# Minibinder design review: tetrahydrodipicolinate N-acetyltransferase

The binder covered a surface of strands and loops on tetrahydrodipicolinate N-acetyltransferase from Micrococcales, where aromatic side chains and glycines lay among charged residues. The starting design was a helical minibinder of 74 residues. All structures and binding effects described here were predicted by computation, and none was measured.

Target sequence: MARRRGRVEFENDLGEVVQYLPHTNGGGLVSPKARVAEETMLESGAYVEAGAQIGPGSKIGRGSWIDSSAVVGRNVRIGSNVHIGAGSRVEDGARIEANVKLGENSTVHARARVLEDVRLPGGSTIAPASIIRNTPREARTAGTAA

Starting binder: LKELIKLIKILRKKIPNFSLEELEEVKKIAKKLKQEVLDKYGKEQTIDFLQLIYEFFFFINKIDKLQEKKKAEQ

Here is the predicted structure of the unmutated complex.
């Protein structure tokens, strides 16, 4: 059902008005300065910030945040409540599970899988097709399978 | 929903003075409340719902930054 007005505005912590448009597939909010492929699902409560790009065939879960200038590729699966930090890249076919935080300027290479609740610092690089899991005590492992 | 937005804005000013333990507890509560709001109000996507999710994100993010800062000060 179409809404009367599509544009959503808020005042941020700096007193500036920020604007968003609802994405037709899923209803998540997209900055006018971002680009999200029409068929990509952006679920309710998700946000895509200025400069960010999301390719076709992807799915962004509820409450997730694709931060400024982040680039999400094709056929990417991002779960609920995930934060993709500013300037980060999530390459084609990658899967990022719920509650993951990816720090700024990080790269998740193609088909990599970042498991639930993992927190990665800024500048992280996750190898193609690798699996990164949370460790018992605050992710002490450097992401190696060994 | 407007009342939760007001509460978050009030707490945002106070959490810089919270201990690491208090910050962790408040963060857990905020995450739970965010999920409940997503579950209950996500279908309608009213302006208040959208603003509240926006505020939860920045509130939780600020808590993360405060925790990092306080740990570095030890």
């Amino acid at each position: 059902m179409a809404r009367r007005r599509g544009r959503v505005e808020f005042e941020n912590d700096l007193g500036e008005v920020v604007q968003y448009l609802p994405h037709t597939n899923g209803g998540g909010l997209v900055s006018p300065k971002a680009r999200v492929a029409e068929e990509t699902m952006l679920e309710s409560g998700a946000y895509v910030e200025a400069g960010a790009q999301i390719g076709p065939g992807s799915k962004i879960g509820r409450g997730s945040w694709i931060d400024s200038s982040a680039v999400v590729g094709r056929n990417v699966r991002i779960g609920s409540n995930v934060h993709i930090g500013a300037g980060s890249r999530v390459e084609d076919g990658a899967r990022i599970e719920a509650n993951v935080k990816l720090g700024e300027n990080s790269t998740v290479h193609a088909r990599a899988r970042v498991l639930e609740d993992v927190r990665l610092p800024g500048g992280s690089t996750i190898a193609p097709a690798s699996i990164i899991r949370n460790t018992p005590r605050e992710a002490r492992t450097a992401g190696t399978a060994a | 929903l407007k009342e939760l937005i007001k509460l978050i804005k009030i707490l945002r000013k106070k959490i810089p003075n919270f201990s690491l333990e208090e910050l962790e507890e408040v963060k857990k509560i905020a995450k739970k409340l965010k999920q409940e709001v997503l579950d209950k109000y996500g279908k309608e996507q009213t302006i208040d719902f959208l603003q509240l999710i926006y505020e939860f994100f920045f509130f939780i993010n600020k808590i993360d930054k405060l925790q990092e800062k306080k740990k570095a000060e030890q």

Each candidate was made from the current lead, the best design up to that point, and compared with it. Mutations always refer to the binder.

## The target's loops and aromatic patch

Candidate 1 combined K31N, Q35Y and L38H in helix 2. Binder K31 had sat near the like-charged target R119, Q35 had hydrogen-bonded to target N81, and L38 had rested against target R62 and G63. With these mutations in place, predicted binding was far worse. The binder could not be placed reliably, so no contacts showed which mutation was responsible.

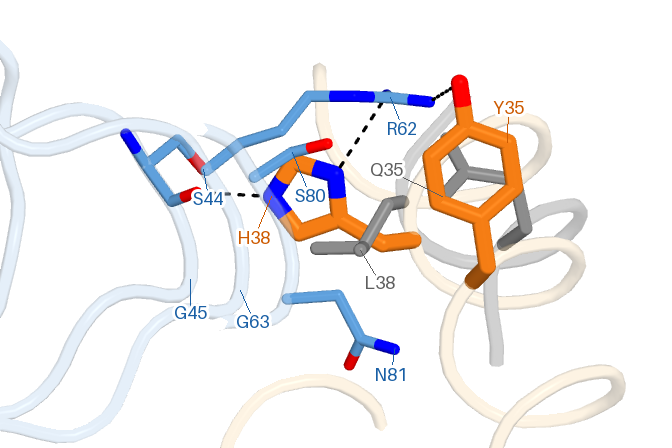
L38H and Q35Y near target R62, G63 and N81, with old side chains in gray, new ones in orange and target residues in blue. Dashes in these pictures mark polar contacts in a single prediction; the text counts only contacts that most of the models share.

Candidate 2 carried R12L and I15V in helix 1. Binder R12 had formed a salt bridge with target D13, while I15 had no regular partner. With this pair, the modelled complex seemed more loosely bound. Binder L12 only grazed target D13. Giving up the salt bridge with nothing gained elsewhere may have been the cost, though I15V could have contributed.

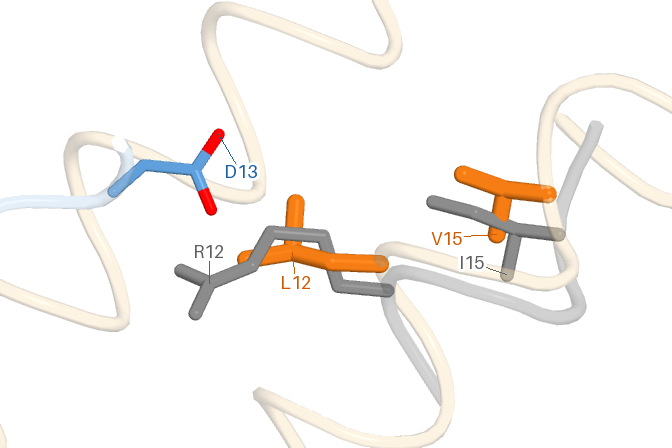
R12L and I15V, shown with target D13.

Candidate 3 made I53A and Y54M in helix 3. Binder I53 had covered target G45 and Y47, and Y54 had nestled among target F10, V18, Y20, Y47 and W65. According to the prediction, the variant bound far worse than the current lead. The binder shifted: A53 hardly reached target Y47, and M54 gained target V8, E9 and L29 but lacked V18 and W65. The smaller pair probably filled the aromatic patch poorly.

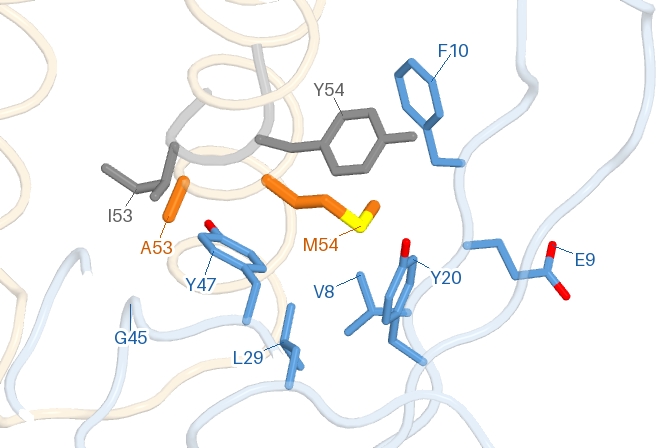
Y54M and I53A among target F10, Y20, G45 and Y47.

Candidate 4 paired K31D with L38S, replacing the lysine near target R119 and the leucine lying on target R62 and G63. Checked in silico, the pair looked like a large downgrade, and the starting design remained the current lead. No dependable binding geometry emerged. Aspartate should suit a nearby arginine, so suspicion fell on the lost leucine packing, though neither mutation was tested alone.

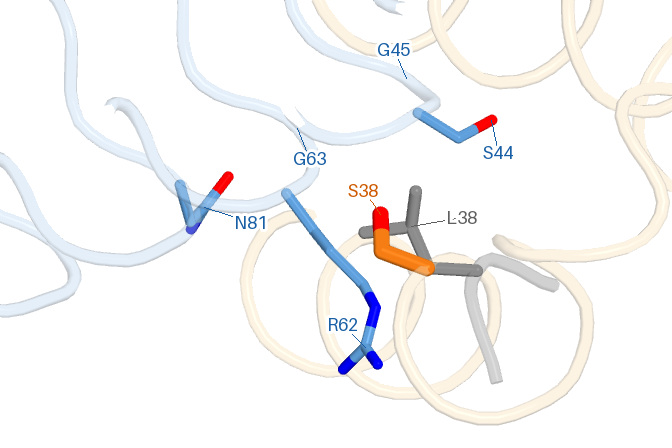
L38S beside target R62 and G63.

## Helix 3 across the middle of the site

Candidate 5 introduced L50H and N61F. Binder L50 had touched target V8, F10 and L29, with a backbone hydrogen bond to target Y47, and N61 had hydrogen-bonded to target K101. With both in place, the binder was predicted to bind better, and it became the current lead. Binder H50 kept target L29 and the backbone bond, F61 settled against target H83, and Q45 gained a bond to the backbone of target G26. The new ring contact plausibly helped, but its share was not isolated.

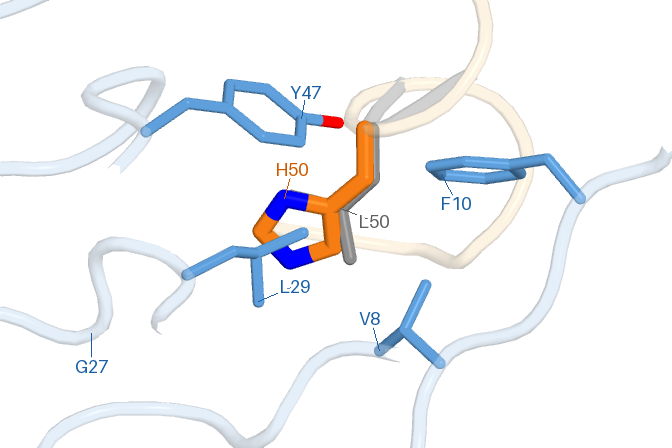
L50H with target V8, F10, L29 and Y47.

Candidate 6 carried K34E and F61I. Binder K34 had hydrogen-bonded to target N81 and the G63 backbone, and F61 had leaned on target H83. With these mutations, the computed complex seemed far more loosely bound, and its arrangement was uncertain. Glutamate cannot donate lysine's hydrogen bonds and might repel backbone oxygens, while isoleucine lacks a flat ring; either could have mattered.

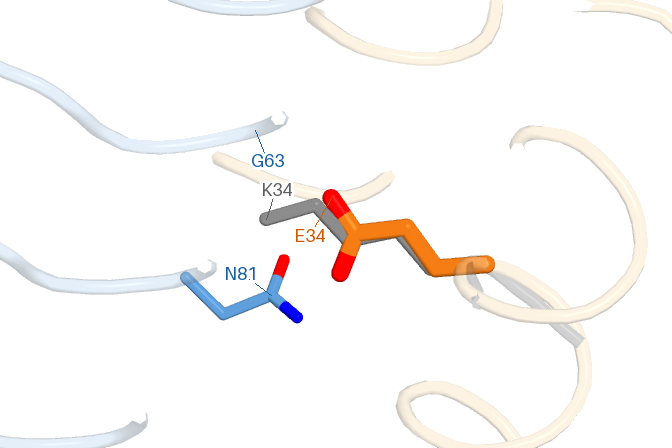
K34E laid onto the earlier design's pose, beside target G63 and N81.

Candidate 7 combined Q45A, H50Y and F57N. Binder Q45, in a loop, had engaged target G26, G27 and S44; H50 had met target L29 and Y47; and F57 had covered target W65 and H83. According to the prediction, the variant bound about as well as the current lead, which was kept. Binder A45 lost contact, but Y50 added target V8 and a bond to the G27 backbone, and N57 retained target W65. Gains and losses may have cancelled.

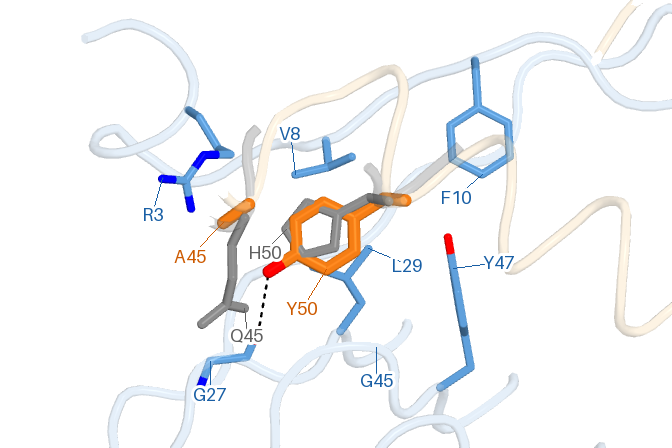
H50Y and Q45A near target V8, G27, L29 and Y47.

Candidate 8 made R12Q, F49L and I53V. Binder R12 had paired with target D13, F49 had lain over target S44 and G45, and I53 over target G45 and Y47. The computed result looked like a severe downgrade, with no trustworthy placement. Glycine leaves the target's backbone exposed, and the smaller side chains perhaps covered it less well, although R12Q clouded that reading.

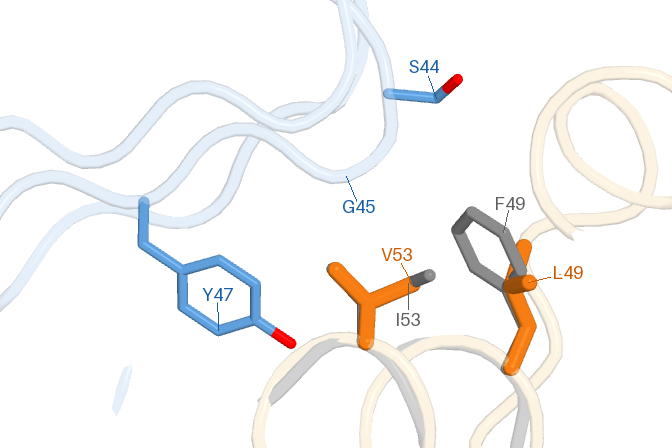
I53V and F49L against target S44, G45 and Y47.

Candidate 9 paired R12I with F57N, replacing the arginine bridged to target D13 and the ring on target W65 and H83. With these in place, predicted binding improved, and both were carried forward. Binder I12 only brushed target D13, but N57 hydrogen-bonded to target Y47 and the G63 backbone, and K9 bonded to the backbone of target E11. A small amide apparently suited the polar groups beside the rings. F57N had not made those bonds in candidate 7, so context probably mattered.

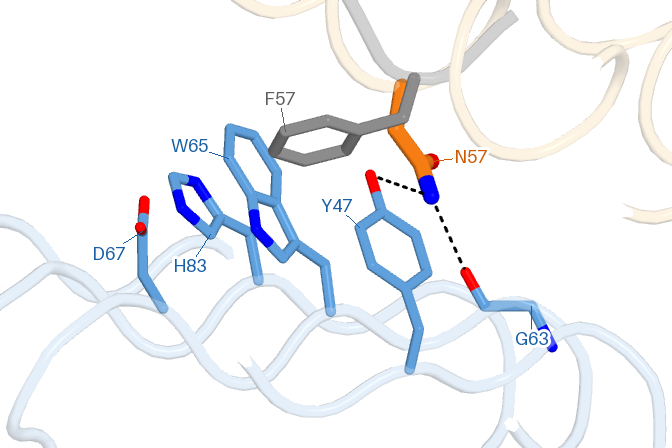
F57N among target Y47, G63, W65 and H83.

## Helix 2 and the polar rim

Candidate 10 combined K34E, E55S and D64S. Binder K34 had bonded to target G63 and N81, E55 had sat near the like-charged target D13, and D64 had formed a salt bridge with target R119. With all three, the modelled complex seemed far more loosely bound and had no well-defined geometry. K34E was shared with candidate 6, which made it a suspect without proving the case.

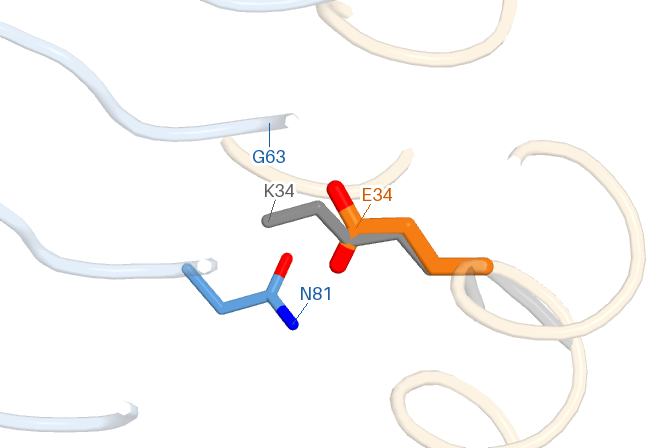
K34E superimposed on the earlier design's pose, with target G63 and N81.

Candidate 11 carried G42L and I60F. The backbone of binder G42, at the end of helix 2, had hydrogen-bonded to target S44; I60 had made no lasting contact. According to the prediction, the variant bound far worse than the current lead. Binder L42 scarcely met target S44 and R62, F60 found no partner, and Q45 lost target G26, G27 and S44. Leucine may have displaced the adjoining binder loop.

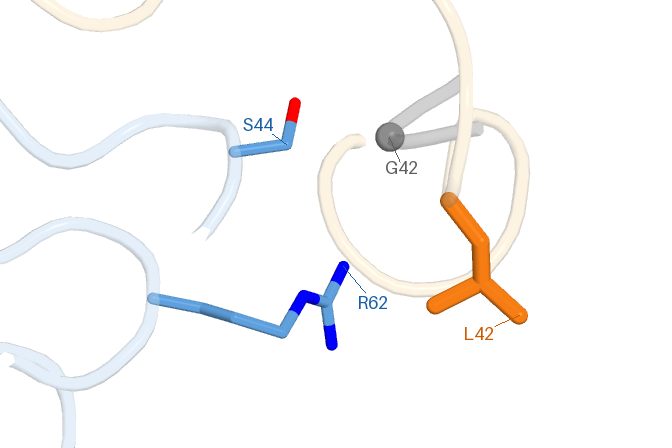
G42L near target S44 and R62.

Candidate 12 made K34V and L38Q. Binder K34 had engaged target G63 and N81, while L38 had covered target R62 and G63 and bonded through its backbone to the arginine. Checked in silico, this looked like a large downgrade. The binder's position was unresolved, but the result fitted the earlier losses involving polar replacements for L38.

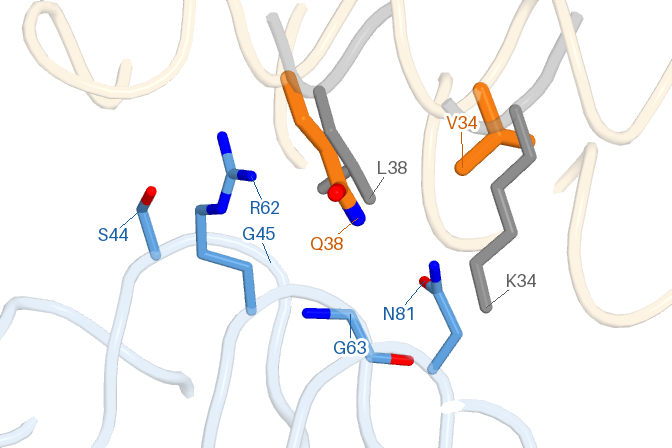
L38Q and K34V with target R62, G63 and N81.

Candidate 13 paired K34A with Q35N. Both original residues had hydrogen-bonded to target N81, and the lysine also to the backbone of target G63. With the pair in place, predicted binding was about the same, and the current lead stood. Binder A34 made no consistent contact, while N35 kept the bond to target N81. The lysine thus appeared dispensable, suggesting that earlier losses came from its particular replacements or their companion mutations.

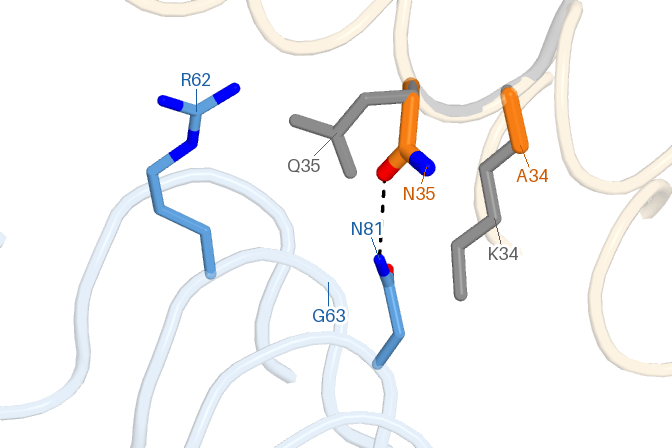
Q35N and K34A facing target R62, G63 and N81.

Candidate 14 introduced K9H and G42Q. Binder K9 had bonded to the backbone of target E11, and G42 to target S44. With these mutations, the computed complex seemed more loosely bound. Binder H9 rested on target D13 instead. Binder Q42 kept its backbone bond and added one to target R62, but Q45 lost its bond to target G26. As with G42L, replacing the glycine may have disturbed the loop.

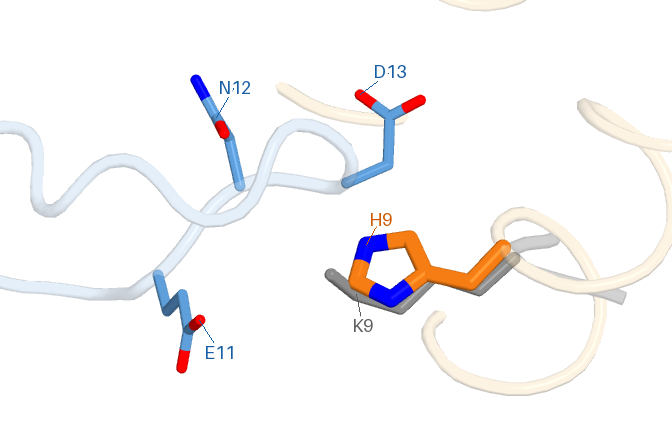
K9H beside target E11, N12 and D13.

## Helix 3 and the edges of the site

Candidate 15 combined I47V, F58R and F59L. Binder I47 had touched target V8, F58 had lain against target D13, and F59 had no regular partner. According to the prediction, the variant bound better than the current lead, which it replaced. Binder V47 kept target V8, L59 remained unengaged, and R58 formed a salt bridge with target D13 while touching L14 beside it. Binder K9 and I12 also closed against that loop. Arginine likely suited the acidic site better than phenylalanine, though it was not tested alone.

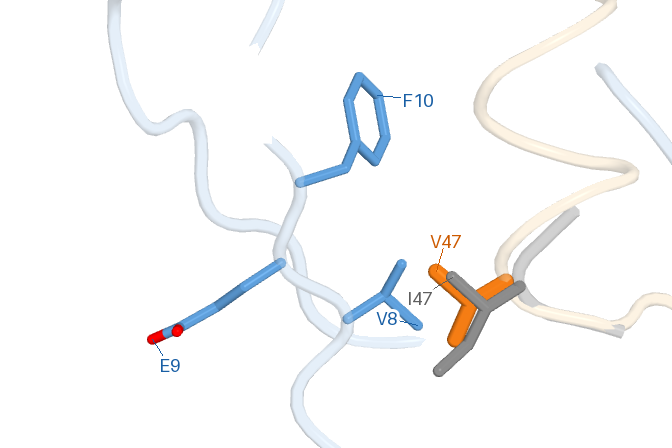
I47V next to target V8, E9 and F10.

Candidate 16 carried E55M and D64Q. Binder E55 had pressed against target N12 and D13, bonding to the latter's backbone despite their like charges, and D64 had formed salt bridges with target K101 and R119. Checked in silico, the pair looked like a wash and was not kept. Binder M55 preserved the packing, while Q64 only skimmed target R119. Relief of repulsion may have offset the lost polar contacts.

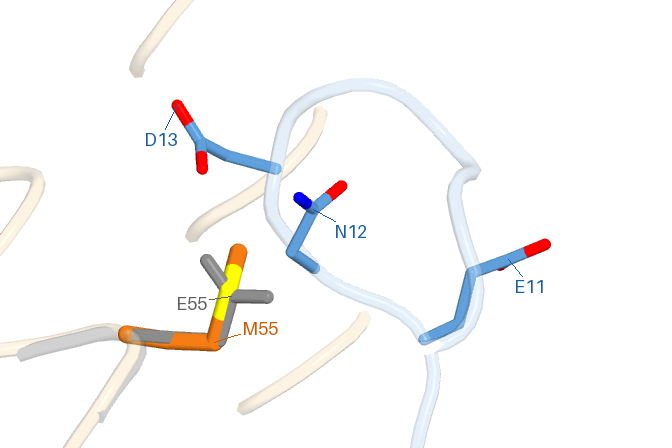
E55M against target E11, N12 and D13.

Candidate 17 made E55S and F61R. Binder E55 had contacted target N12 and D13, and F61 had covered target W65 and H83. With both in place, the binder was predicted to bind far worse. Binder S55 fell out of contact and Y54 lost a hydrogen bond to target N12, though R61 still met both rings. Serine may have been too short to support the loop, or arginine a poorer partner for the rings.

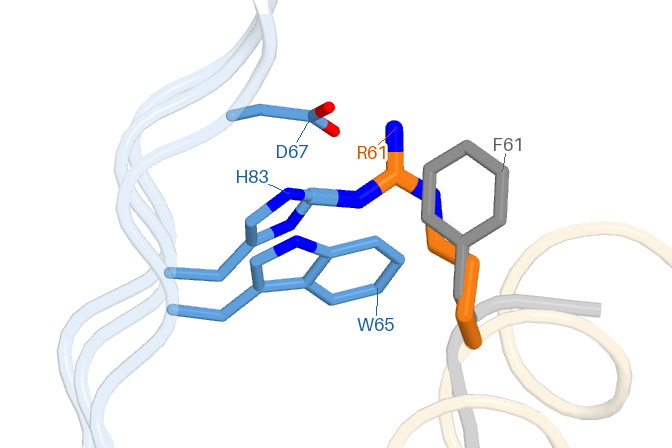
F61R with target W65, D67 and H83.

Candidate 18 paired V47A with F49S. Binder V47 had touched target V8, and F49 had covered target S44 and G45. With these mutations, the modelled complex seemed far more loosely bound. Binder A47 merely grazed target F10, S49 made no stable contact, and helix 1 lost packing against target N12 and D13. New polar contacts elsewhere apparently could not replace the nonpolar coverage.

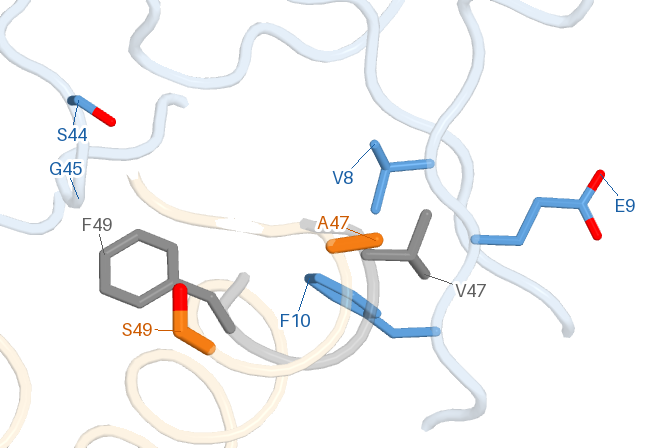
V47A and F49S near target V8, F10, S44 and G45.

## The whole interface

Candidate 15 was the best design overall, predicted to bind far better than the start and with a confidently modelled interface. It carried R12I, I47V, L50H, F57N, F58R, F59L and N61F.

Final binder: LKELIKLIKILIKKIPNFSLEELEEVKKIAKKLKQEVLDKYGKEQTVDFHQLIYEFNRLIFKIDKLQEKKKAEQ

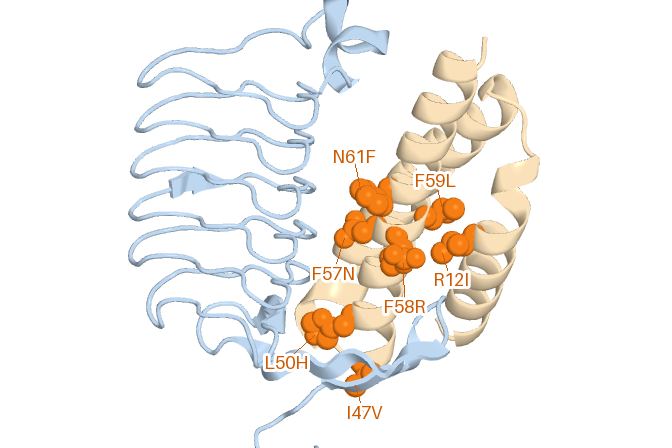
The whole final complex, with the target pale blue, the binder pale orange and side chains that differ from the start as orange spheres.

Because mutations always came in groups, the preferences at each position were inferred. The predictions favored bulky, largely nonpolar binder residues at the center: L38 on target R62 and G63, F49 and I53 over target G45, and Y54 among target F10, Y20 and Y47. Every candidate that replaced one of these fared far worse. They also favored glycine at binder position 42, next to the loop.

Around that center, the predictions favored a small hydrogen-bonding amide at binder position 57 for target Y47, a positive charge at 58 for target D13, and an aromatic ring at 61 for target W65 and H83. Binder position 50 accommodated histidine or tyrosine, 47 valine, 34 alanine and 35 a shorter amide. The changes to avoid, on these predictions, were polar residues at binder position 38, glutamate at 34, serine at 55, and smaller side chains at 49, 53 and 54.